Side-chain swaps in a minibinder designed against a bacterial antibiotic biosynthesis monooxygenase

Target sequence: MIVEIAELRVDPARHEEFGQALTQAVADVLSKAGGYRGHSILACMETPGRYVLQVNWETLEDHTVGFRESPAFAQWRAIIGPYFAQAPHVEHFVVKDARAN

Starting binder sequence: MSLLEKFLEAAVAVANKIDKGEDYSKEYKEAEYYYEKLAEALAKSGKKEALEGINAAKLVGIAIGVYIQALENGKSEEEGREAVQKRLEEILQ

Structure prediction before any mutation:
């Protein structure tokens, strides 16, 4: 299992609209992707319009090939892409420590 | 321009319009048209299996995904097209 961290930057004036669109896009598209294992949408408190989308994937390739090279990615991008003020910054992480309480 | 290059340019045009919120239906239909021409050409040359399990929507999705990922990694549009071309050639060999 790996964690995708996507930093998304949008016009601060549209941040509430974007937050709603992102939430709906996860429900309609991303959550149905093979290897999807959950997400968090984080709105930066210090910087309006800065979001972090965290997505758990079974494998790296479930995201970078399975999702990104699918028709679902075009649907996903058509919903959220028009909000981007700059290209997303996307990285992947192996969890080293985590605790559920 | 080859059929592959025509397909690529149509798919890249879709990708560029997606992030702008523009209507890309014309460009998508062009990509579908060139997919069909590619499939016909492959069948005539005995290479029909190259697209087995890959319909038009899937091949367009591959091209869009590769192109957008290249741009997100800081590559130029020309480098993004080169990445798509390489990926498509690997699929079709």
């Amino acid at each position: 299992m790996i964690v995708e961290i996507a930093e998304l930057r949008v016009d601060p004036a549209r941040h509430e609209e974007f937050g709603q669109a992102l939430t709906q896009a996860v429900a309609d598209v991303l959550s149905k992707a093979g290897g999807y294992r959950g997400h968090s949408i984080l709105a930066c408190m210090e910087t309006p319009g800065r979001y972090v989308l965290q997505v758990n994937w079974e494998t790296l390739e479930d995201h970078t090939v399975g999702f990104r090279e699918s028709p679902a990615f075009a649907q996903w991008r058509a919903i959220i892409g028009p909000y981007f003020a700059q290209a997303p910054h996307v990285e992947h992480f192996v969890v080293k420590d985590a605790r559920a309480n | 321009m080859s059929l592959l290059e025509k397909f690529l340019e149509a798919a890249v045009a879709v990708a560029n319009k997606i992030d702008k919120g523009e209507d890309y239906s014309k460009e998508y239909k062009e990509a579908e048209y060139y997919y069909e021409k590619l499939a016909e050409a492959l069948a005539k040359s005995g290479k029909k299996e190259a697209l087995e399990g890959i319909n038009a929507a899937k091949l367009v999705g591959i091209a869009i995904g590769v192109y957008i990922q290249a741009l997100e990694n800081g590559k130029s549009e020309e480098e993004g097209r080169e990445a798509v071309q390489k990926r498509l050639e690997e699929i079709l060999q």

The site was a largely helical patch of the monooxygenase, combining charged residues (Arg68, Glu69 and Arg77) with nonpolar ones (Phe73, Ala74, Ala78 and the loop residue Pro88). The 93-residue binder faced it with helices 1, 4 and 5. All structures and effects on binding described here came from computation rather than experiment. Each candidate carried one swap in the binder and was compared with the parent sequence, meaning the best design at that point, initially the starting binder.

The first candidate carried p.Glu72Ser in helix 4, where the glutamate formed salt bridges with target Arg68 and Arg77 and rested against Pro88. The swap was predicted to weaken binding greatly and was not retained. No reliable bound arrangement emerged, probably because a small, neutral serine could not balance the positive charge of the arginines.

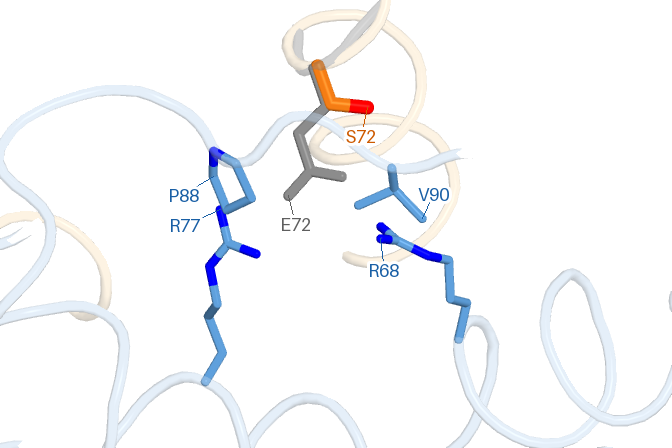
The p.Glu72Ser swap overlaid on the parent's pose near target Arg68, Arg77, Pro88 and Val90, with the old side chain gray, the new one orange and target residues blue. In every panel, a dashed line is a polar contact in that particular model; the discussion ignores those that don't recur across predictions.

In p.Gly65Val, also in helix 4, valine replaced a glycine that only grazed target Arg68 and Phe73. Binding was predicted to be severely impaired, and the parent sequence stood. The binder could not be placed with confidence. Glycine has no side chain and lets a helix approach a surface closely, so the branched valine may have found no room.

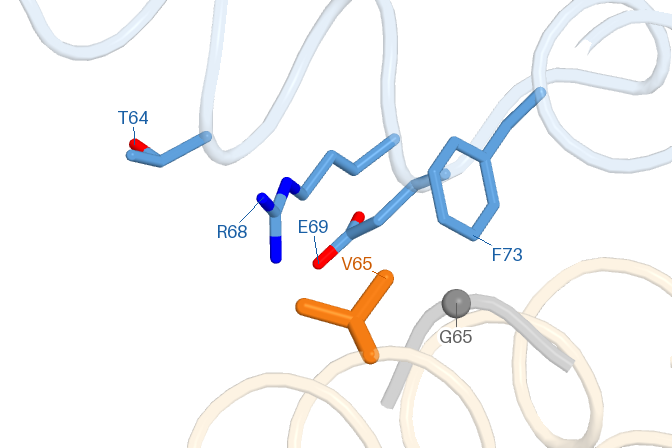
The p.Gly65Val swap beside target Thr64, Arg68, Glu69 and Phe73.

Binder Ile68, a turn further along helix 4, lay against target Phe73 and Arg77. Changing it with p.Ile68Gln was predicted to weaken binding sharply, and the candidate was dropped. Its position on the target was uncertain. A polar amide was presumably a poor substitute for hydrocarbon next to the phenylalanine ring.

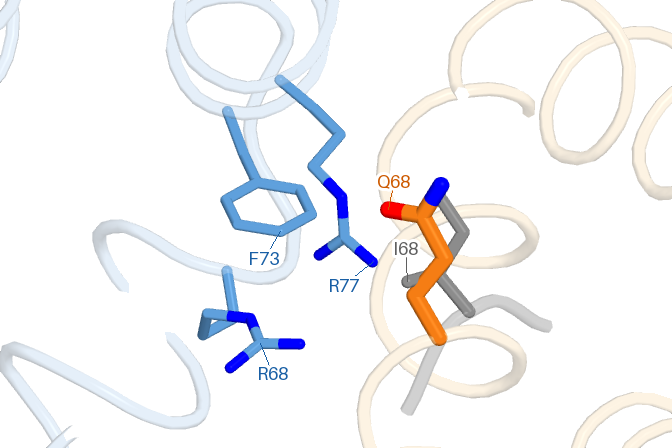
The p.Ile68Gln swap with target Arg68, Phe73 and Arg77.

The swap p.Ile68Asp put an acid in place of the same isoleucine, beside target Phe73 and Arg77. This too was predicted to impair binding heavily and was discarded. No dependable complex was obtained, despite the nearby positive charges. Together, the two swaps suggested that this position needed nonpolar packing, and that covering a polar group here cost too much in lost hydration.

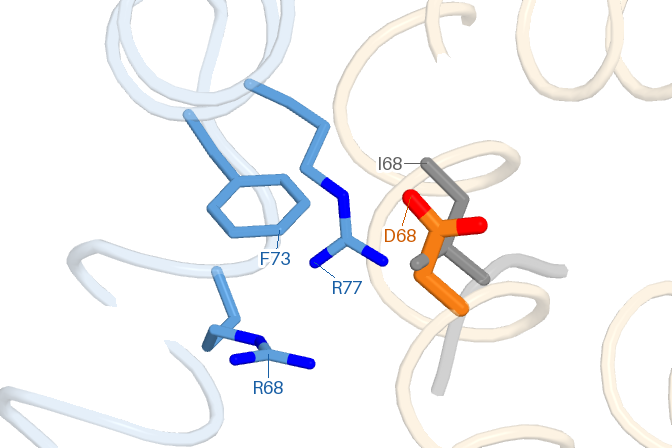
The p.Ile68Asp swap with target Arg68, Phe73 and Arg77.

With p.Glu72Gln, the binder glutamate that bridged target Arg68 and Arg77 became an amide of nearly identical shape. Binding was predicted to weaken drastically, leaving the parent sequence unchanged. The model settled on no convincing orientation. Because glutamine preserves length and can still form hydrogen bonds, the result pointed to the missing negative charge.

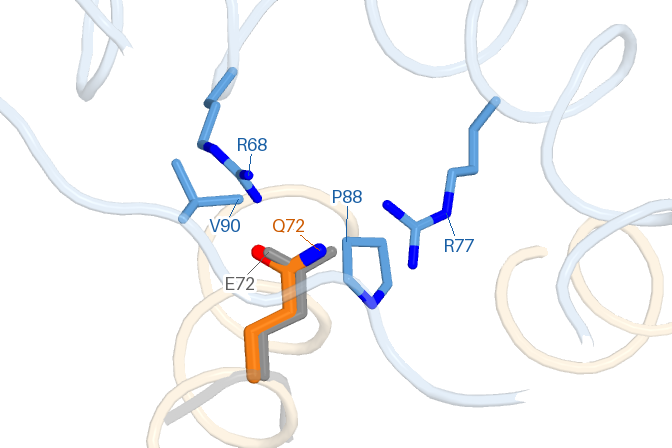
The p.Glu72Gln swap on the parent's pose, near target Arg68, Arg77, Pro88 and Val90.

Next, p.Glu72Val placed a nonpolar residue where the glutamate met the target's arginine pair and Pro88. It was predicted to impair binding severely and was set aside. The bound geometry was again unresolved. Any packing that valine might offer the proline seemed unable to replace the salt bridges.

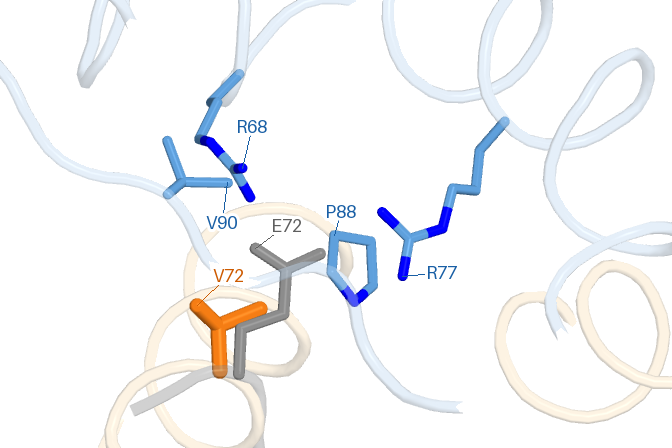
The p.Glu72Val swap on the parent's pose, near target Arg68, Arg77, Pro88 and Val90.

Binder Gly61, in helix 4, made only glancing contact with target Arg68, Glu69, Ser70 and Pro71. The swap p.Gly61Thr was predicted to strengthen binding, and this candidate became the parent sequence. The threonine packed against Ser70 and Pro71, apparently filling space that glycine had left empty.

Further along the helix, new hydrogen bonds joined binder Gln69 to the backbone of target Thr64, binder Asn73 to the backbone of target Val90, and the backbone of binder Glu72 to that of Val90. In helix 1, Ile18 lost contact with target Ala74. These distant changes suggested that the binder had settled a little differently on the site.

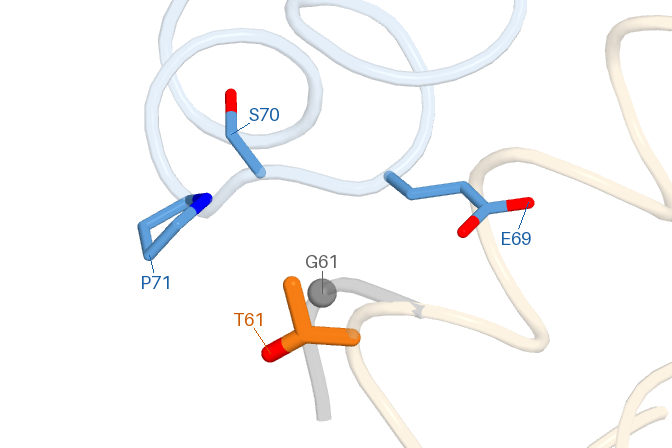
The p.Gly61Thr swap beside target Glu69, Ser70 and Pro71.

The neighboring binder residue, Ile62, leaned on target Glu69 and was shortened by p.Ile62Val. Binding was predicted to remain essentially unchanged, so the parent sequence kept its isoleucine. Valine still packed against Glu69, although the hydrogen bond from binder Asn73 to target Val90 disappeared. The extra carbon of isoleucine seemed to contribute little.

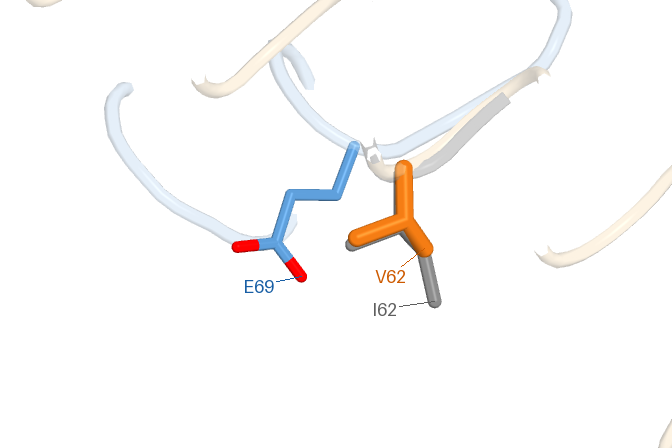
The p.Ile62Val swap next to target Glu69.

In helix 5, binder Arg87 formed a salt bridge with target Glu69, and p.Arg87Asp reversed its charge. The swap was predicted to weaken binding greatly and was rejected. No credible complex resulted, plausibly because an attraction had been lost and one acid now faced another.

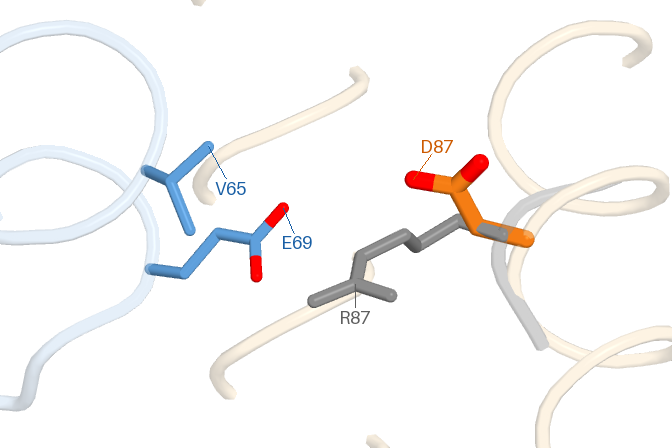
The p.Arg87Asp swap on the parent's pose, near target Val65 and Glu69.

Another candidate, p.Arg87Met, exchanged the arginine paired with target Glu69 for a long, flexible, neutral side chain. Binding was predicted to be heavily impaired, and the arginine stayed. The binder's placement was unreliable. Methionine brings no charge repulsion, which implied that losing the salt bridge was damaging in itself.

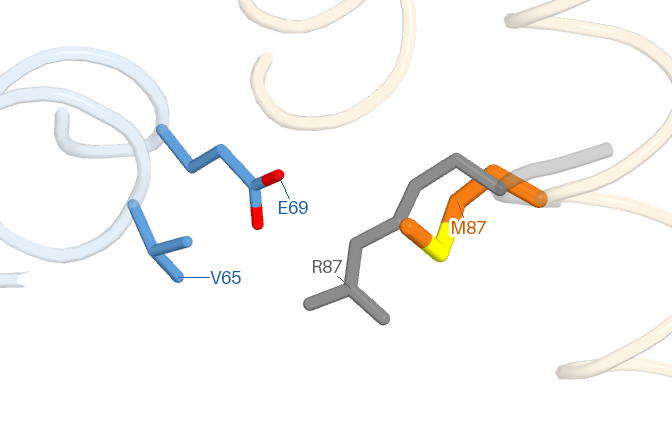
The p.Arg87Met swap on the parent's pose, near target Val65 and Glu69.

The swap p.Glu72Val was then repeated in the Thr61 background. Here the binder glutamate bridged target Arg68 and Arg77, packed against Pro88 and Val90, and shared a backbone hydrogen bond with Val90. Once more the change was predicted to weaken binding sharply and was not kept. No well-defined complex emerged, suggesting that the contacts gained with Thr61 could not make up for the acid.

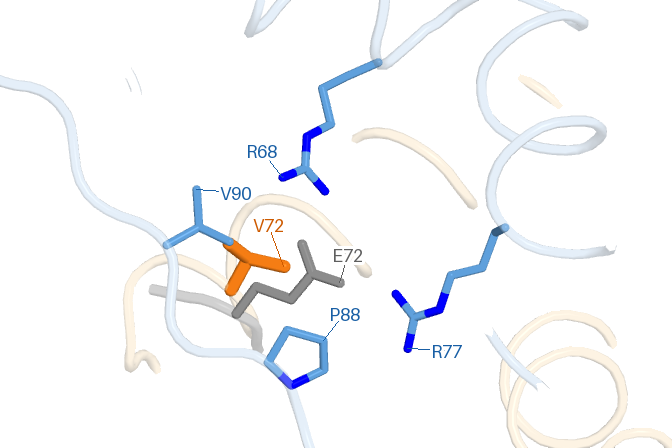
The p.Glu72Val swap on the Thr61 parent's pose, near target Arg68, Arg77, Pro88 and Val90.

In p.Arg87Lys, a different basic residue took the place of the binder arginine facing target Glu69. This was predicted to weaken binding, though less than the earlier swaps at this position, and it was not adopted. Lysine maintained the salt bridge, but binder Gln69 and Asn73 lost their hydrogen bonds to the target backbone. Positive charge apparently preserved the complex, while arginine's longer reach and broad guanidinium group may have held it in better alignment.

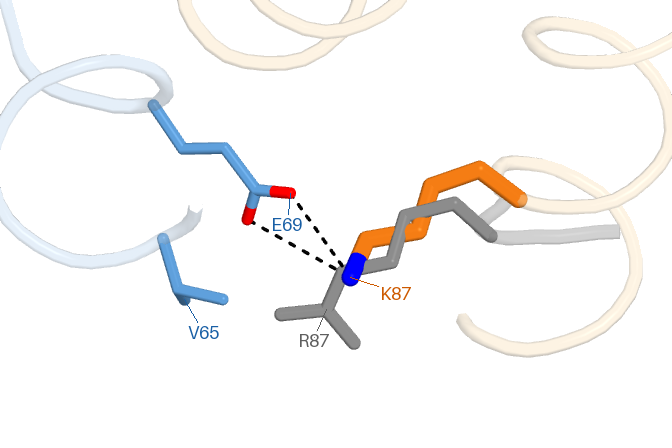
The p.Arg87Lys swap with target Val65 and Glu69.

The swap p.Arg87His offered target Glu69 an imidazole ring in place of its arginine partner. It was predicted to impair binding drastically, and the parent sequence remained. The model could not locate the binder with any certainty. Histidine is shorter and mostly uncharged at neutral pH, so it probably could not sustain the ion pair.

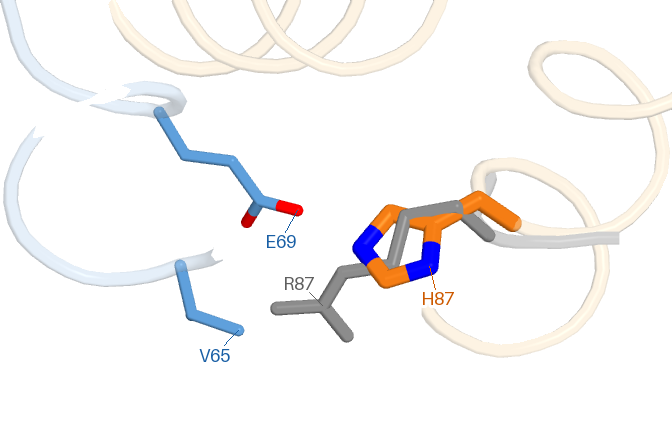
The p.Arg87His swap with target Val65 and Glu69.

At binder position 72, p.Glu72Tyr introduced an aromatic ring where the glutamate engaged target Arg68, Arg77, Pro88 and Val90. Binding was predicted to weaken severely, and the candidate went no further. No trustworthy bound structure was found. Although aromatic rings can stack against arginine, tyrosine lacked the charge, like the other replacements so far, and its bulk may have added crowding.

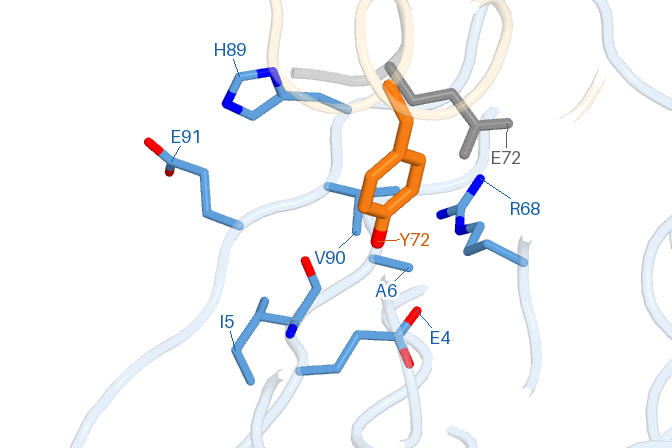
The p.Glu72Tyr swap on the parent's pose, with target residues including Arg68, His89, Val90 and Glu91.

In helix 1, binder Asp19 lay against target Arg77 and formed a salt bridge with it. Its replacement through p.Asp19Phe was predicted to impair binding, so the aspartate was retained. The phenylalanine packed against target Arg77 and Ala87, but the salt bridge was gone, as was the hydrogen bond from binder Gln69 to target Thr64. The added nonpolar contact seemingly did not repay these losses.

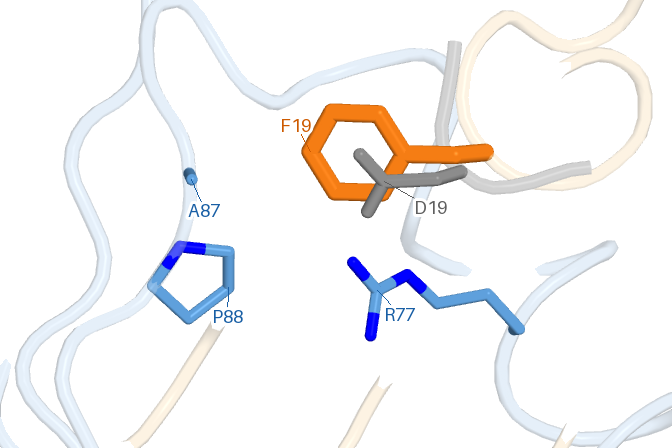
The p.Asp19Phe swap with target Arg77, Ala87 and Pro88.

The adjacent binder residue, Ile18, by now packed only against target Arg77. Enlarging it with p.Ile18Trp was predicted to improve binding, and the candidate became the new parent sequence. The tryptophan reached target Phe73 and Ala74 as well as Arg77, while binder Arg87 gained packing against target Glu69. A broad ring probably covered this mostly nonpolar patch better than isoleucine had.

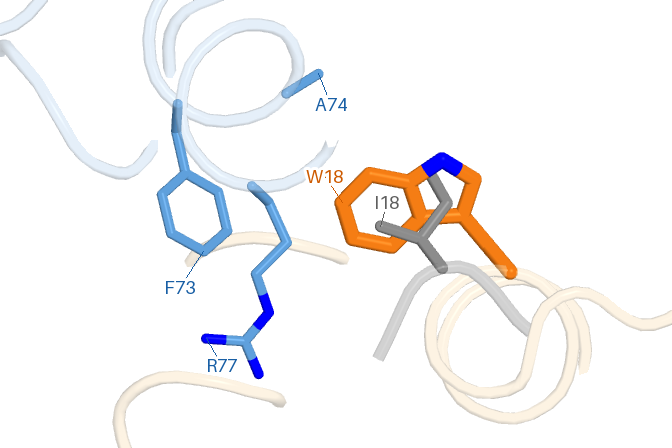
The p.Ile18Trp swap with target Phe73, Ala74 and Arg77.

That tryptophan, resting on target Phe73, Ala74 and Arg77, was in turn exchanged through p.Trp18Phe. The swap was predicted to strengthen binding further and was carried forward. Phenylalanine kept Ala74 and Arg77 but no longer packed against Phe73, so the contacts alone did not explain the gain. Both aromatic residues had improved on isoleucine, and the smaller ring may simply have fitted more comfortably.

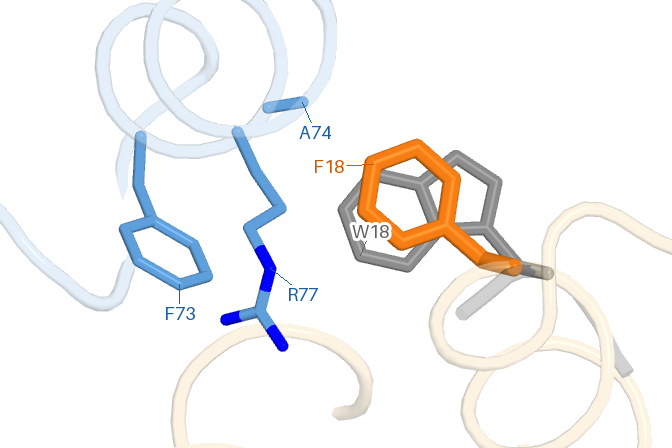
The p.Trp18Phe swap with target Phe73, Ala74 and Arg77.

The swap p.Glu72Asp removed one methylene group from the binder acid that bridged target Arg68 and Arg77 and contacted Pro88 and Val90. Binding was predicted to improve, and the aspartate entered the parent sequence. The salt bridges, the packing and the backbone hydrogen bond to Val90 all persisted, supporting negative charge as the key requirement. The contacts did not show why aspartate was preferred, though a shorter side chain may lose less freedom on binding.

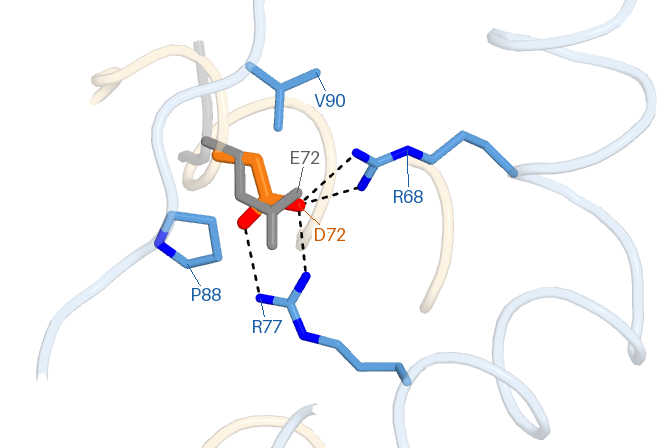
The p.Glu72Asp swap with target Arg68, Arg77, Pro88 and Val90.

In p.Arg87Phe, a phenyl ring replaced the binder arginine that now both packed against target Glu69 and formed a salt bridge with it. The change was predicted to weaken binding greatly and was discarded. The complex could not be modelled with confidence, consistent with the need for a positive charge opposite the glutamate.

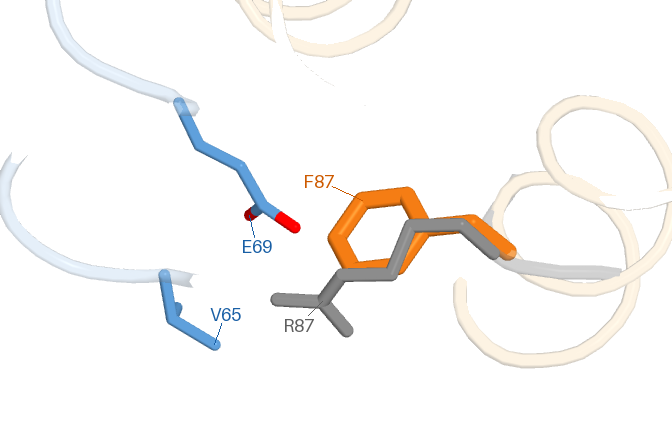
The p.Arg87Phe swap on the parent's pose, near target Val65 and Glu69.

The best design overall differed from the starting binder by p.Ile18Phe, p.Gly61Thr and p.Glu72Asp. It was predicted to bind far more strongly, with a confidently modelled interface.

Final binder sequence: MSLLEKFLEAAVAVANKFDKGEDYSKEYKEAEYYYEKLAEALAKSGKKEALEGINAAKLVTIAIGVYIQALDNGKSEEEGREAVQKRLEEILQ

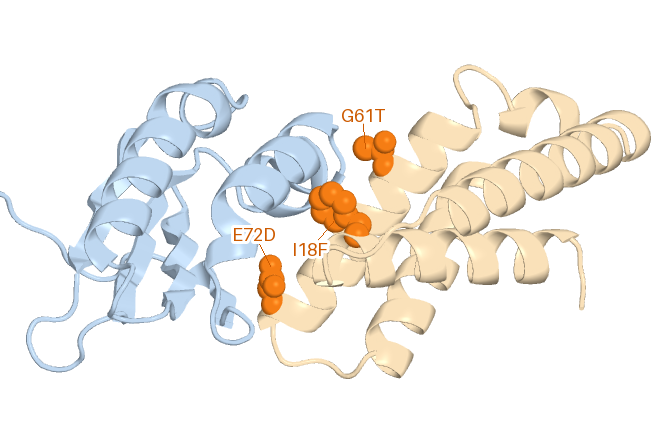
The whole final complex, with the target pale blue, the binder pale orange and side chains that differ from the start shown as orange spheres.

Taken together, the predictions favored matched charges at this site. Binder position 72 needed an acid against target Arg68 and Arg77, with aspartate preferred to glutamate. Position 87 needed a base against target Glu69, with arginine preferred to lysine. Aspartate at position 19, also paired with Arg77, was favored over phenylalanine.

Around these charges, the predictions favored closely fitted packing: an aromatic residue, preferably phenylalanine, at binder position 18 over target Ala74 and Arg77; threonine at 61 against Ser70 and Pro71; isoleucine at 68 against Phe73; and either isoleucine or valine at 62 against Glu69. Binder Val66 also packed against Glu69, and binder Gln69 and Asn73 hydrogen-bonded to the target backbone, although these positions were never varied. The changes to avoid, according to the predictions, were removing the charge at binder position 72, removing or reversing it at 87, placing a polar residue at 68, and adding bulk such as valine at Gly65.